# Swapping residues in a nanobody against lipoate–protein ligase

The target is lipoate–protein ligase from the TACK group, possibly a single domain of it.

Target sequence: MKVIRSKAGKTLEIRLELDGNLIKEVEISGDFMVFPSDAIEELERKLKGRALGEHEGVVREVLRKAELVGITEDDIIDAIWDVAGS

Starting nanobody, numbered sequentially along the chain: QVQLVESGGGSVQAGGSLRLSCAASGSINSIYTTGWYRQAPGKQRELVAAIYNPVGPFYADFVKGRFTISRDNAKNTVYLQMNSLKPEDTAVYYCKALASPSDSASAYGRYWGQGTQVTVSS

This is the structural model for those sequences.
């Protein structure tokens, strides 16, 4: 798990389990806000089974219909890359 | 204050090769990932390849083994070797890095290069 601080001072926490290049599990949390409130759960569900790299498109697709406060789509995308490269 | 500078773009005939370079400079503690993206006219920017540890590298499906991403850590430079180029590879290629700057309290920053044009003629 990694904790990442956004430019707005909000935290973004990522727990990532990989099976090779595939995302086995991902948990995305922090003190940011999202509307609708289940958008992050939907994102976590849709990321399972995807290859790293594919997560960029998945994040943008799922969160296009959502509003994030405190973090951005890029923050989530980049945090997944960061955790995977640790 | 991290800067990325791309080079190596140009014009080639279909089937040809080019090697792109992305040199990182400035106040750098670490670089977590470096990726190459491309944008053709009228299209959205798309990920081509990324290098990260311990799992990487990643290649987009359209690469189909034609491109190879590599890193020279001593020079803070990432390369994209592009072989068997096709006209559909014509685009501006951008380098992106996630890096921890040494002159900032931020955990990491997101940095983009200016882009380098690749043109592949039929």
């Amino acid at each position: 798990m990694k904790v990442i601080r956004s430019k707005a001072g909000k935290t973004l926490e990522i727990r990532l389990e990989l099976d090779g290049n595939l995302i086995k599990e991902v948990e995305i949390s922090g003190d940011f806000m999202v509307f609708p409130s289940d958008a992050i759960e939907e994102l976590e569900r849709k990321l399972k089974g995807r290859a790293l790299g594919e997560h960029e498109g998945v994040v943008r697709e799922v969160l296009r219909k959502a509003e994030l406060v405190g973090i951005t789509e890029d923050d989530i995308i980049d945090a997944i890359w960061d955790v995977a490269g640790s | 204050q991290v800067q990325l500078v791309e080079s190596g773009g140009g014009s080639v005939q279909a089937g040809g090769s080019l090697r792109l370079s992305c040199a990182a400079s400035g106040s750098i503690n670490s670089i977590y990932t470096t990726g190459w993206y491309r944008q053709a006219p009228g299209k959205q920017r798309e990920l081509v390849a990324a290098i990260y540890n311990p799992v990487g590298p990643f290649y987009a499906d359209f690469v189909k083994g034609r491109f190879t991403i590599s890193r020279d850590n001593a020079k803070n430079t990432v390369y994209l070797q592009m072989n068997s180029l096709k006209p559909e590879d014509t685009a501006v290629y951008y380098c992106k890095a996630l890096a921890s700057p040494s002159d900032s309290a931020s955990a990491y920053g997101r940095y983009w290069g200016q882009g380098t044009q690749v043109t592949v003629s039929s």

All structures and binding outcomes here are computed predictions, not measurements.

## Step 1: p.Asn53Met

The binder's Asn53, in CDR2, only grazes target Ala84 and Gly85. Carrying p.Asn53Met, the binder is predicted to underperform the starting design, which remains the current lead. The variant has no reliable pose, so contacts cannot explain the loss.

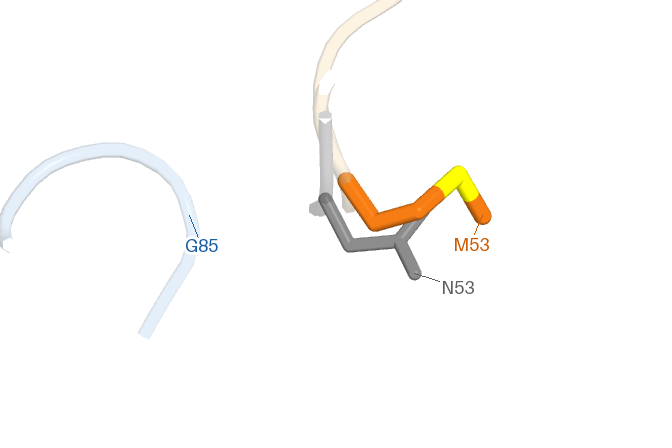
The p.Asn53Met swap beside target Gly85, with the old side chain gray, the new one orange and the target blue. Here and below, any dashes link polar atoms that lie close in one sampled model; some don't hold up in repeat predictions, and the text doesn't count them.

## Step 2: p.Tyr32Asp + p.Tyr52Lys + p.Lys96Leu

In CDR1, Tyr32 brushes target Asp82. CDR2's Tyr52 rests against target Leu52, Trp81, Ala84 and Gly85, while CDR3's Lys96 forms a salt bridge with target Asp78. Should these swaps be adopted, the target is expected to be held more weakly. No dependable pose emerges. Losing aromatic packing or the salt bridge could hurt, but no single swap can be blamed.

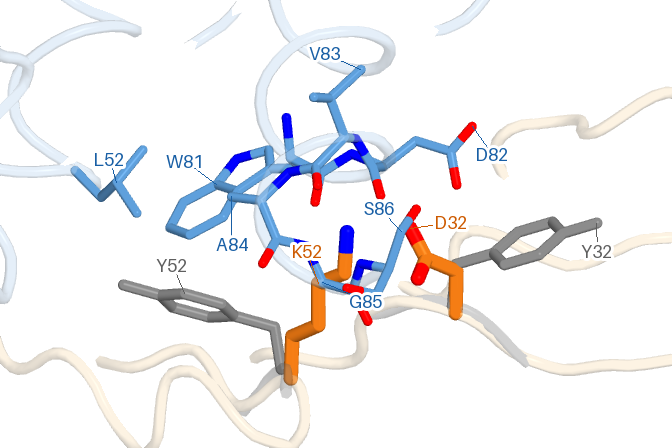
The p.Tyr52Lys and p.Tyr32Asp swaps, overlaid on the earlier pose, near target Leu52, Trp81 and Asp82.

## Step 3: p.Leu98Lys

This swap alters CDR3's Leu98, which lies against target Asp78. The predicted grip loosens, and the variant cannot be placed with confidence. Lysine beside an aspartate looks attractive, but this site may need nonpolar packing more than another charge.

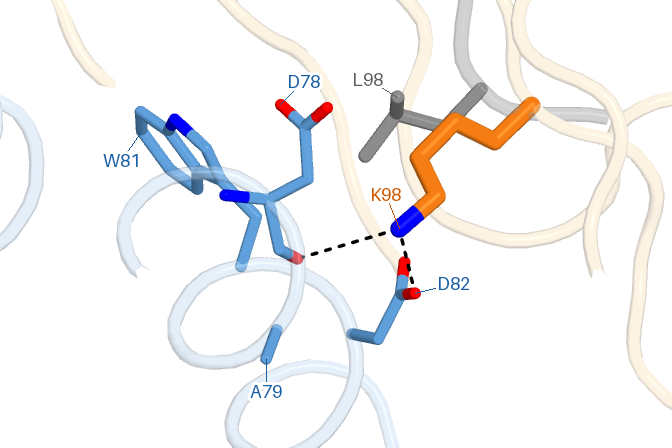
The p.Leu98Lys swap near target Asp78, Trp81 and Asp82.

## Step 4: p.Pro54Asn

CDR2's Pro54 makes only glancing contact with target Ala84. With p.Pro54Asn, the binder outperforms the current lead in predicted binding, and the swap is carried forward. Asn54 has no steady target contact at this point, leaving the gain unexplained, though removing proline may let the loop relax.

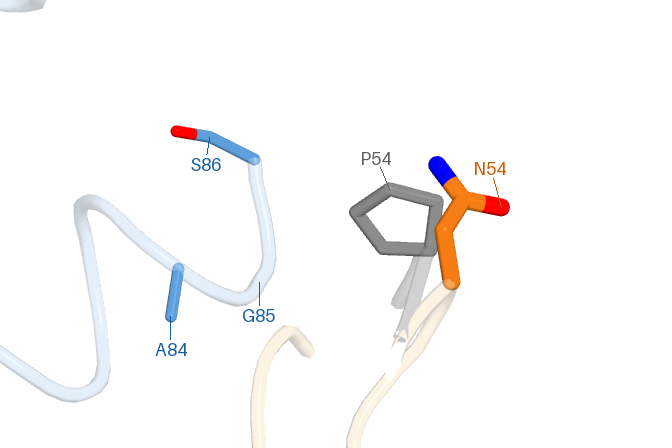
The p.Pro54Asn swap near target Ala84, Gly85 and Ser86.

## Step 5: p.Tyr52Pro

In the current lead, CDR2's Tyr52 sits against target Leu52 and Trp81. Should proline replace it, the target is predicted to be held more tightly, so this swap is kept.

Pro52 retains both contacts and adds target Ala84. Binder Thr33 gains a hydrogen bond to the backbone of target Trp81, and binder Tyr32 reaches target Ser86, although framework Leu47 leaves target Gly53. A compact, rigid ring plausibly lets neighboring residues settle closer.

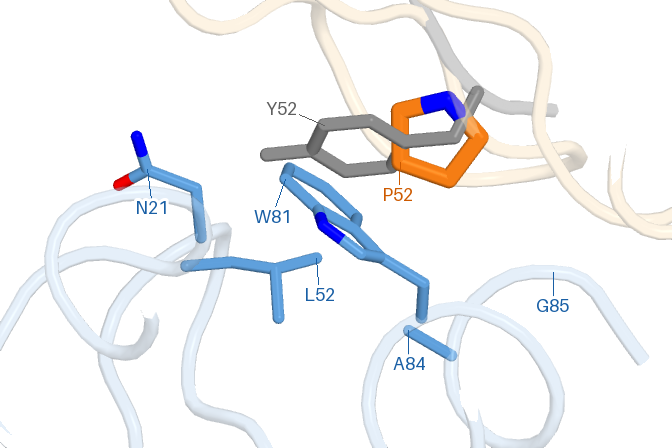
The p.Tyr52Pro swap near target Leu52, Trp81 and Ala84.

## Step 6: p.Pro52Asn + p.Asn53Phe + p.Tyr108Glu

Binder Pro52 touches target Leu52, Trp81 and Ala84, and binder Asn53 now hydrogen-bonds to the backbone of target Gly85. CDR3's Tyr108 leans on target Asp78 and Asp82. With all three altered, the predicted grip loosens sharply. No credible pose results. Disturbed CDR2 contacts and a glutamate facing aspartates are both possible causes.

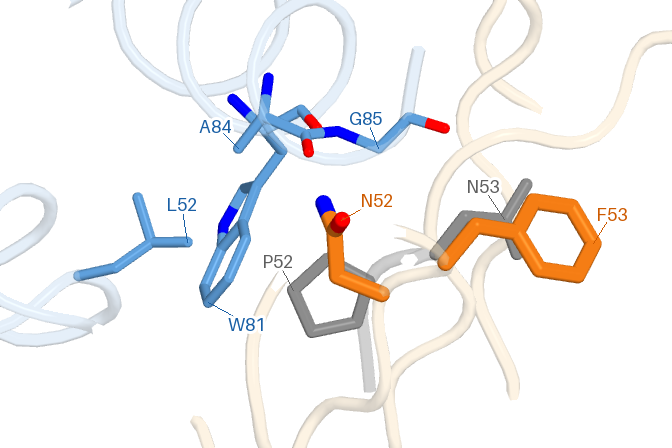
The p.Pro52Asn and p.Asn53Phe swaps, overlaid on the earlier pose, near target Leu52, Trp81 and Gly85.

## Step 7: p.Leu98Lys

This swap returns in a binder whose Leu98 now contacts target Asp78, Trp81 and Asp82. The variant is predicted to fall far short of the current lead. Again its placement is uncertain, but losses in both backgrounds suggest that burying a charge here is costly.

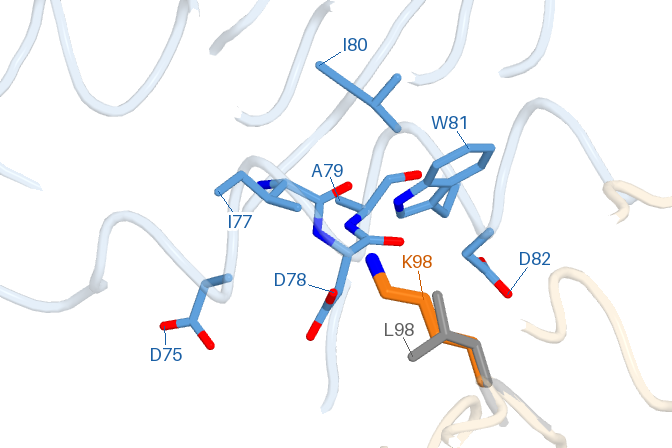
The p.Leu98Lys swap, overlaid on the earlier pose, near target Asp78, Trp81 and Asp82.

## Step 8: p.Ala107Thr

CDR3's Ala107 has no lasting contact with the target. Should threonine take its place, the target is expected to be held about as tightly, so alanine stays. Thr107 finds no steady partner either, which probably explains the indifference.

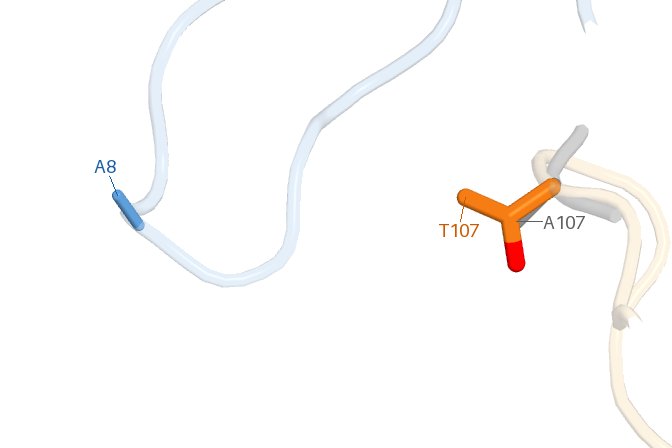
The p.Ala107Thr swap with target Ala8.

## Step 9: p.Tyr32Asp

The binder is altered only at Tyr32, which now lies along target Asp82, Gly85 and Ser86. Its computed grip becomes much looser. There is no trustworthy pose, but aspartate likely sacrifices the ring's packing while repelling target Asp82.

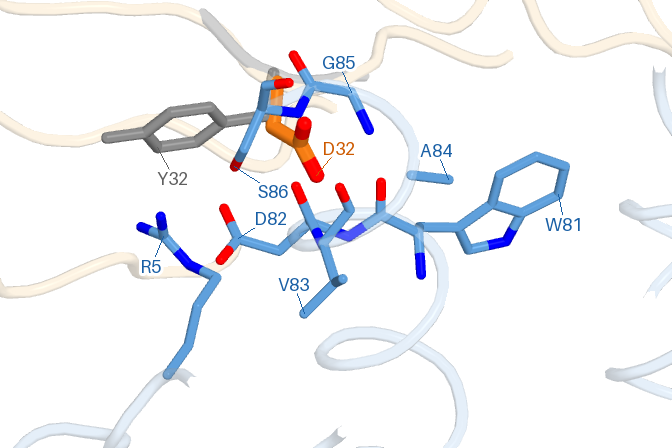
The p.Tyr32Asp swap, overlaid on the earlier pose, near target Asp82, Gly85 and Ser86.

## Step 10: p.Tyr108Lys

Binder Tyr108 rests on target Asp78 and Asp82. Carrying lysine instead, the binder roughly matches the current lead in predicted binding, and tyrosine stays. Lys108 forms a salt bridge with target Asp82 but also approaches target Lys2, so repulsion and lost packing may cancel the attraction.

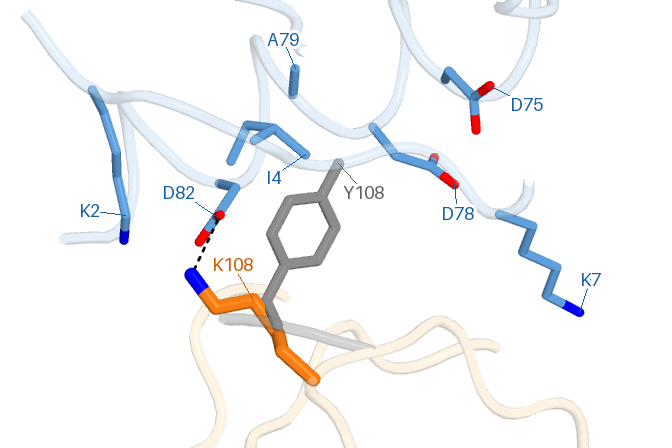
The p.Tyr108Lys swap near target Lys2, Asp78 and Asp82.

## Step 11: p.Arg110Ser

CDR3's Arg110 makes salt bridges with target Asp75 and Asp78. Should serine be adopted, the predicted hold is far weaker. The variant finds no convincing pose, probably because a short, neutral side chain cannot replace those charge pairs.

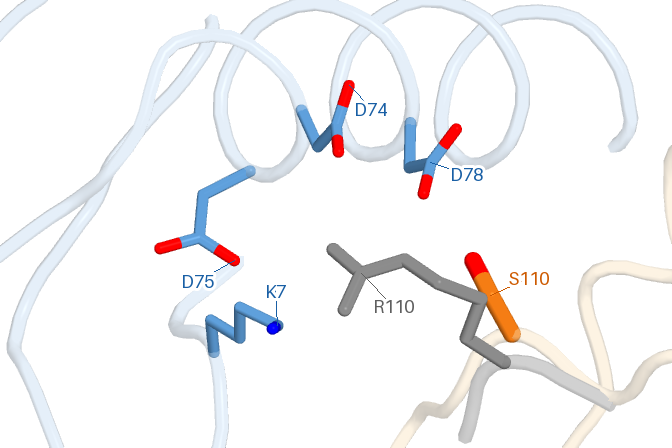
The p.Arg110Ser swap, overlaid on the earlier pose, near target Asp75 and Asp78.

## Step 12: p.Asn53Gly

This swap removes the side chain of binder Asn53, which nestles against target Gly85 and hydrogen-bonds to its backbone. The modeled grip loosens greatly. The new glycine scarcely reaches that residue, and binder Tyr32 loses target Gly85 and Ser86. Since methionine also fares poorly, asparagine's particular size and polarity seem to matter.

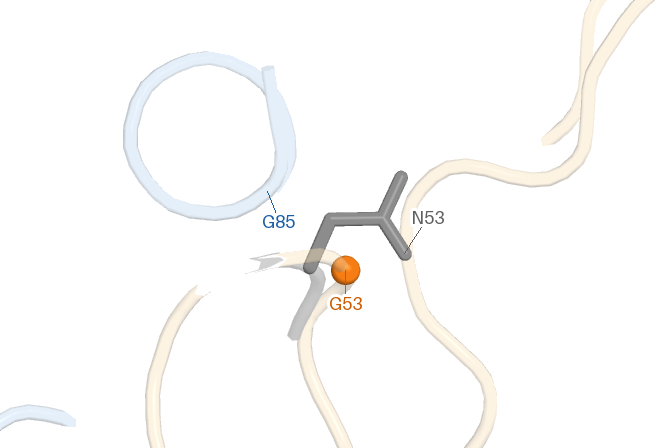
The p.Asn53Gly swap beside target Gly85.

## Step 13: p.Tyr32Lys + p.Thr33Val + p.Phe58Tyr

Binder Tyr32 touches target Asp82, Gly85 and Ser86, and its CDR1 neighbor Thr33 contacts target Trp81 and hydrogen-bonds to its backbone. CDR2's Phe58 covers target Leu52, Gly53 and Glu54. With these swaps, the binder is predicted to outperform the current lead, and all three are carried forward.

Val33 keeps the packing without the hydrogen bond, Tyr58 covers the same patch, and binder Leu47 regains target Gly53. Lys32 gives up tyrosine's contacts and sits near target Lys2, while binder Asp61 nears target Glu54. With these like-charge pairs, the contacts do not readily explain the gain, and no swap can be credited alone.

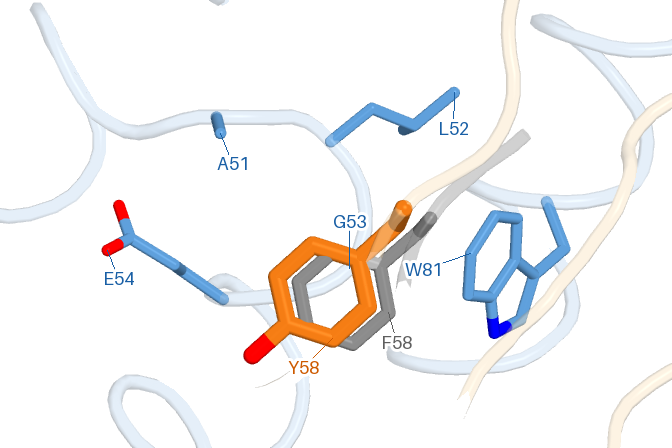
The p.Phe58Tyr swap near target Leu52, Gly53 and Glu54.

## Step 14: p.Gly56Ile

CDR2's Gly56 has no consistent target partner. Should isoleucine replace it, the predicted hold is about equal, and glycine stays. Ile56 meets target Asn21, but binder Asn54 loses a hydrogen bond that it makes in the current lead to the backbone of target Ser86. The two changes may offset each other.

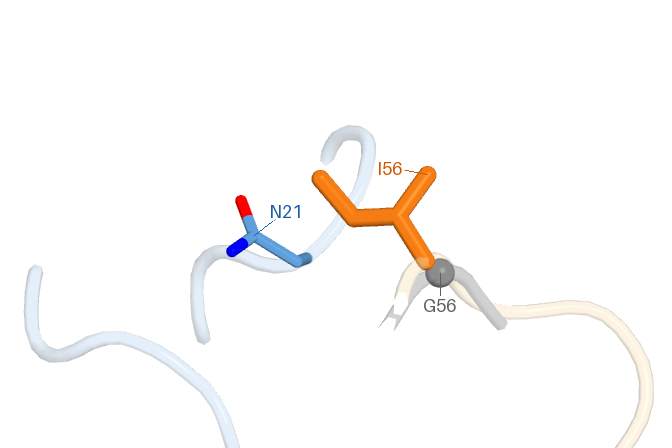
The p.Gly56Ile swap beside target Asn21.

## Step 15: p.Lys32Leu

The binder is altered at Lys32, whose charge lies near target Lys2. Its predicted grip loosens. Leu32 contacts target Asp82 and Gly85, but binder Pro52 loses target Leu52, and binder Asn53 loses its packing and hydrogen bond with target Gly85. Relieving an apparent repulsion seems to cost more valuable contacts in CDR2.

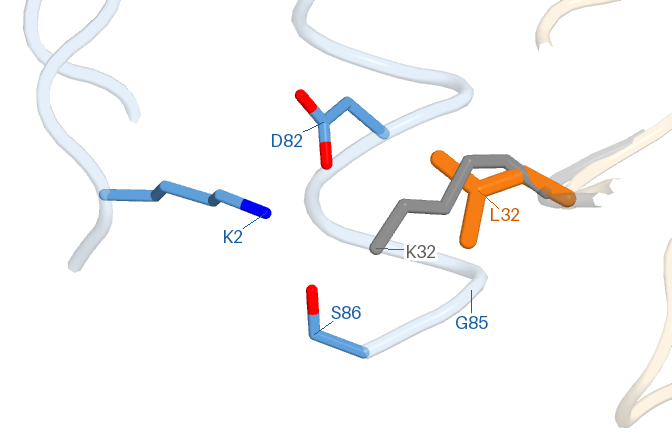
The p.Lys32Leu swap near target Lys2, Asp82 and Gly85.

## Step 16: p.Lys32Pro + p.Tyr58Leu + p.Tyr108Ser

Binder Lys32 neighbors target Lys2, binder Tyr58 covers target Leu52, Gly53 and Glu54, and binder Tyr108 touches target Ile4, Asp78 and Asp82. Carrying these swaps, the binder is predicted to underperform the current lead.

Pro32 meets target Asp82 and Gly85, Leu58 contacts target Asn21, Leu52 and Trp81, and Ser108 only skims target Asp82. Binder Pro52 again loses target Leu52. Reduced aromatic coverage may contribute, though the effects cannot be separated.

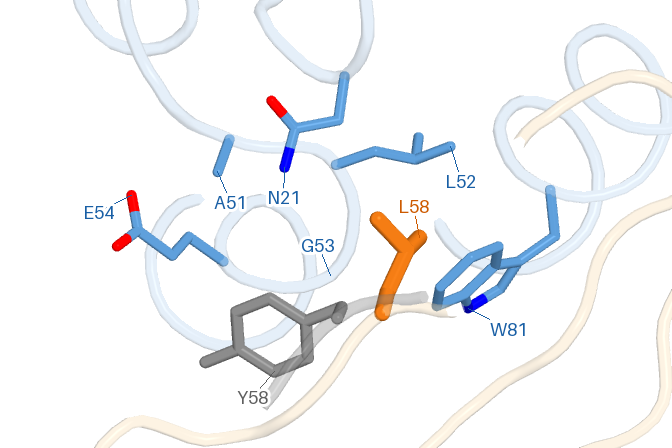
The p.Tyr58Leu swap near target Asn21, Leu52 and Trp81.

## Step 17: p.Pro52Arg

Binder Pro52 fits against target Leu52 and Trp81. Should arginine be adopted, the target is expected to be held far more weakly. Arg52 keeps target Trp81 and hydrogen-bonds to the backbone of target Ala84, but binder Asn53 and Asn54 lose their bonds to target Gly85 and Ser86. The long, charged side chain probably unsettles the loop.

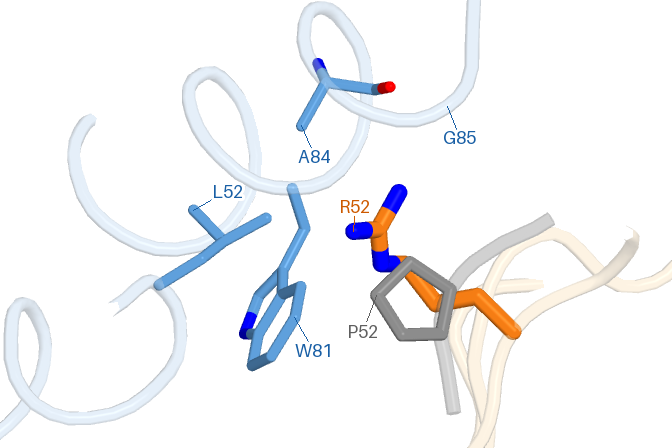
The p.Pro52Arg swap near target Leu52, Trp81 and Ala84.

## The resulting design

The best design comes from step 13 and carries p.Tyr32Lys + p.Thr33Val + p.Tyr52Pro + p.Pro54Asn + p.Phe58Tyr. It is predicted to bind far better than the starting nanobody, with a confidently modeled interface.

Its sequence: QVQLVESGGGSVQAGGSLRLSCAASGSINSIKVTGWYRQAPGKQRELVAAIPNNVGPYYADFVKGRFTISRDNAKNTVYLQMNSLKPEDTAVYYCKALASPSDSASAYGRYWGQGTQVTVSS

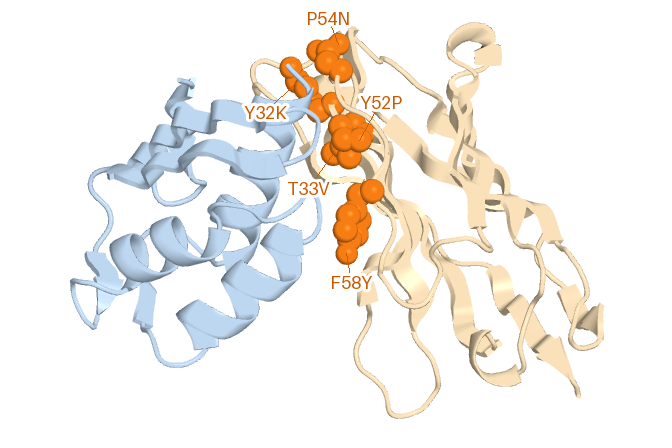
The whole final complex, with the target pale blue, the binder pale orange and the changed side chains as orange spheres.

## What this target wants from a binder

The predictions favor positive charge in specific places: binder Arg110 pairs with target Asp75 and Asp78, and binder Lys96, never swapped alone, also pairs with the latter. Nearby, binder position 98 prefers leucine to lysine, while position 108 accepts tyrosine or lysine.

Around target Trp81 and Leu52, the favored design uses compact nonpolar residues: Val33, Ala50, Val55 and especially Pro52. Binder Asn53 and Asn54 hydrogen-bond to the backbone at the target's C-terminal end, and an aromatic ring at binder position 58 covers target Leu52 through Glu54. Framework Tyr37 and Leu47, both untested, contact target Glu56.

In the binder, the predictions disfavor aspartate or leucine at 32, arginine at 52, glycine or methionine at 53, lysine at 98 and serine at 110. They also give no reward for new contacts that come at the expense of CDR2's hydrogen bonds to the target backbone.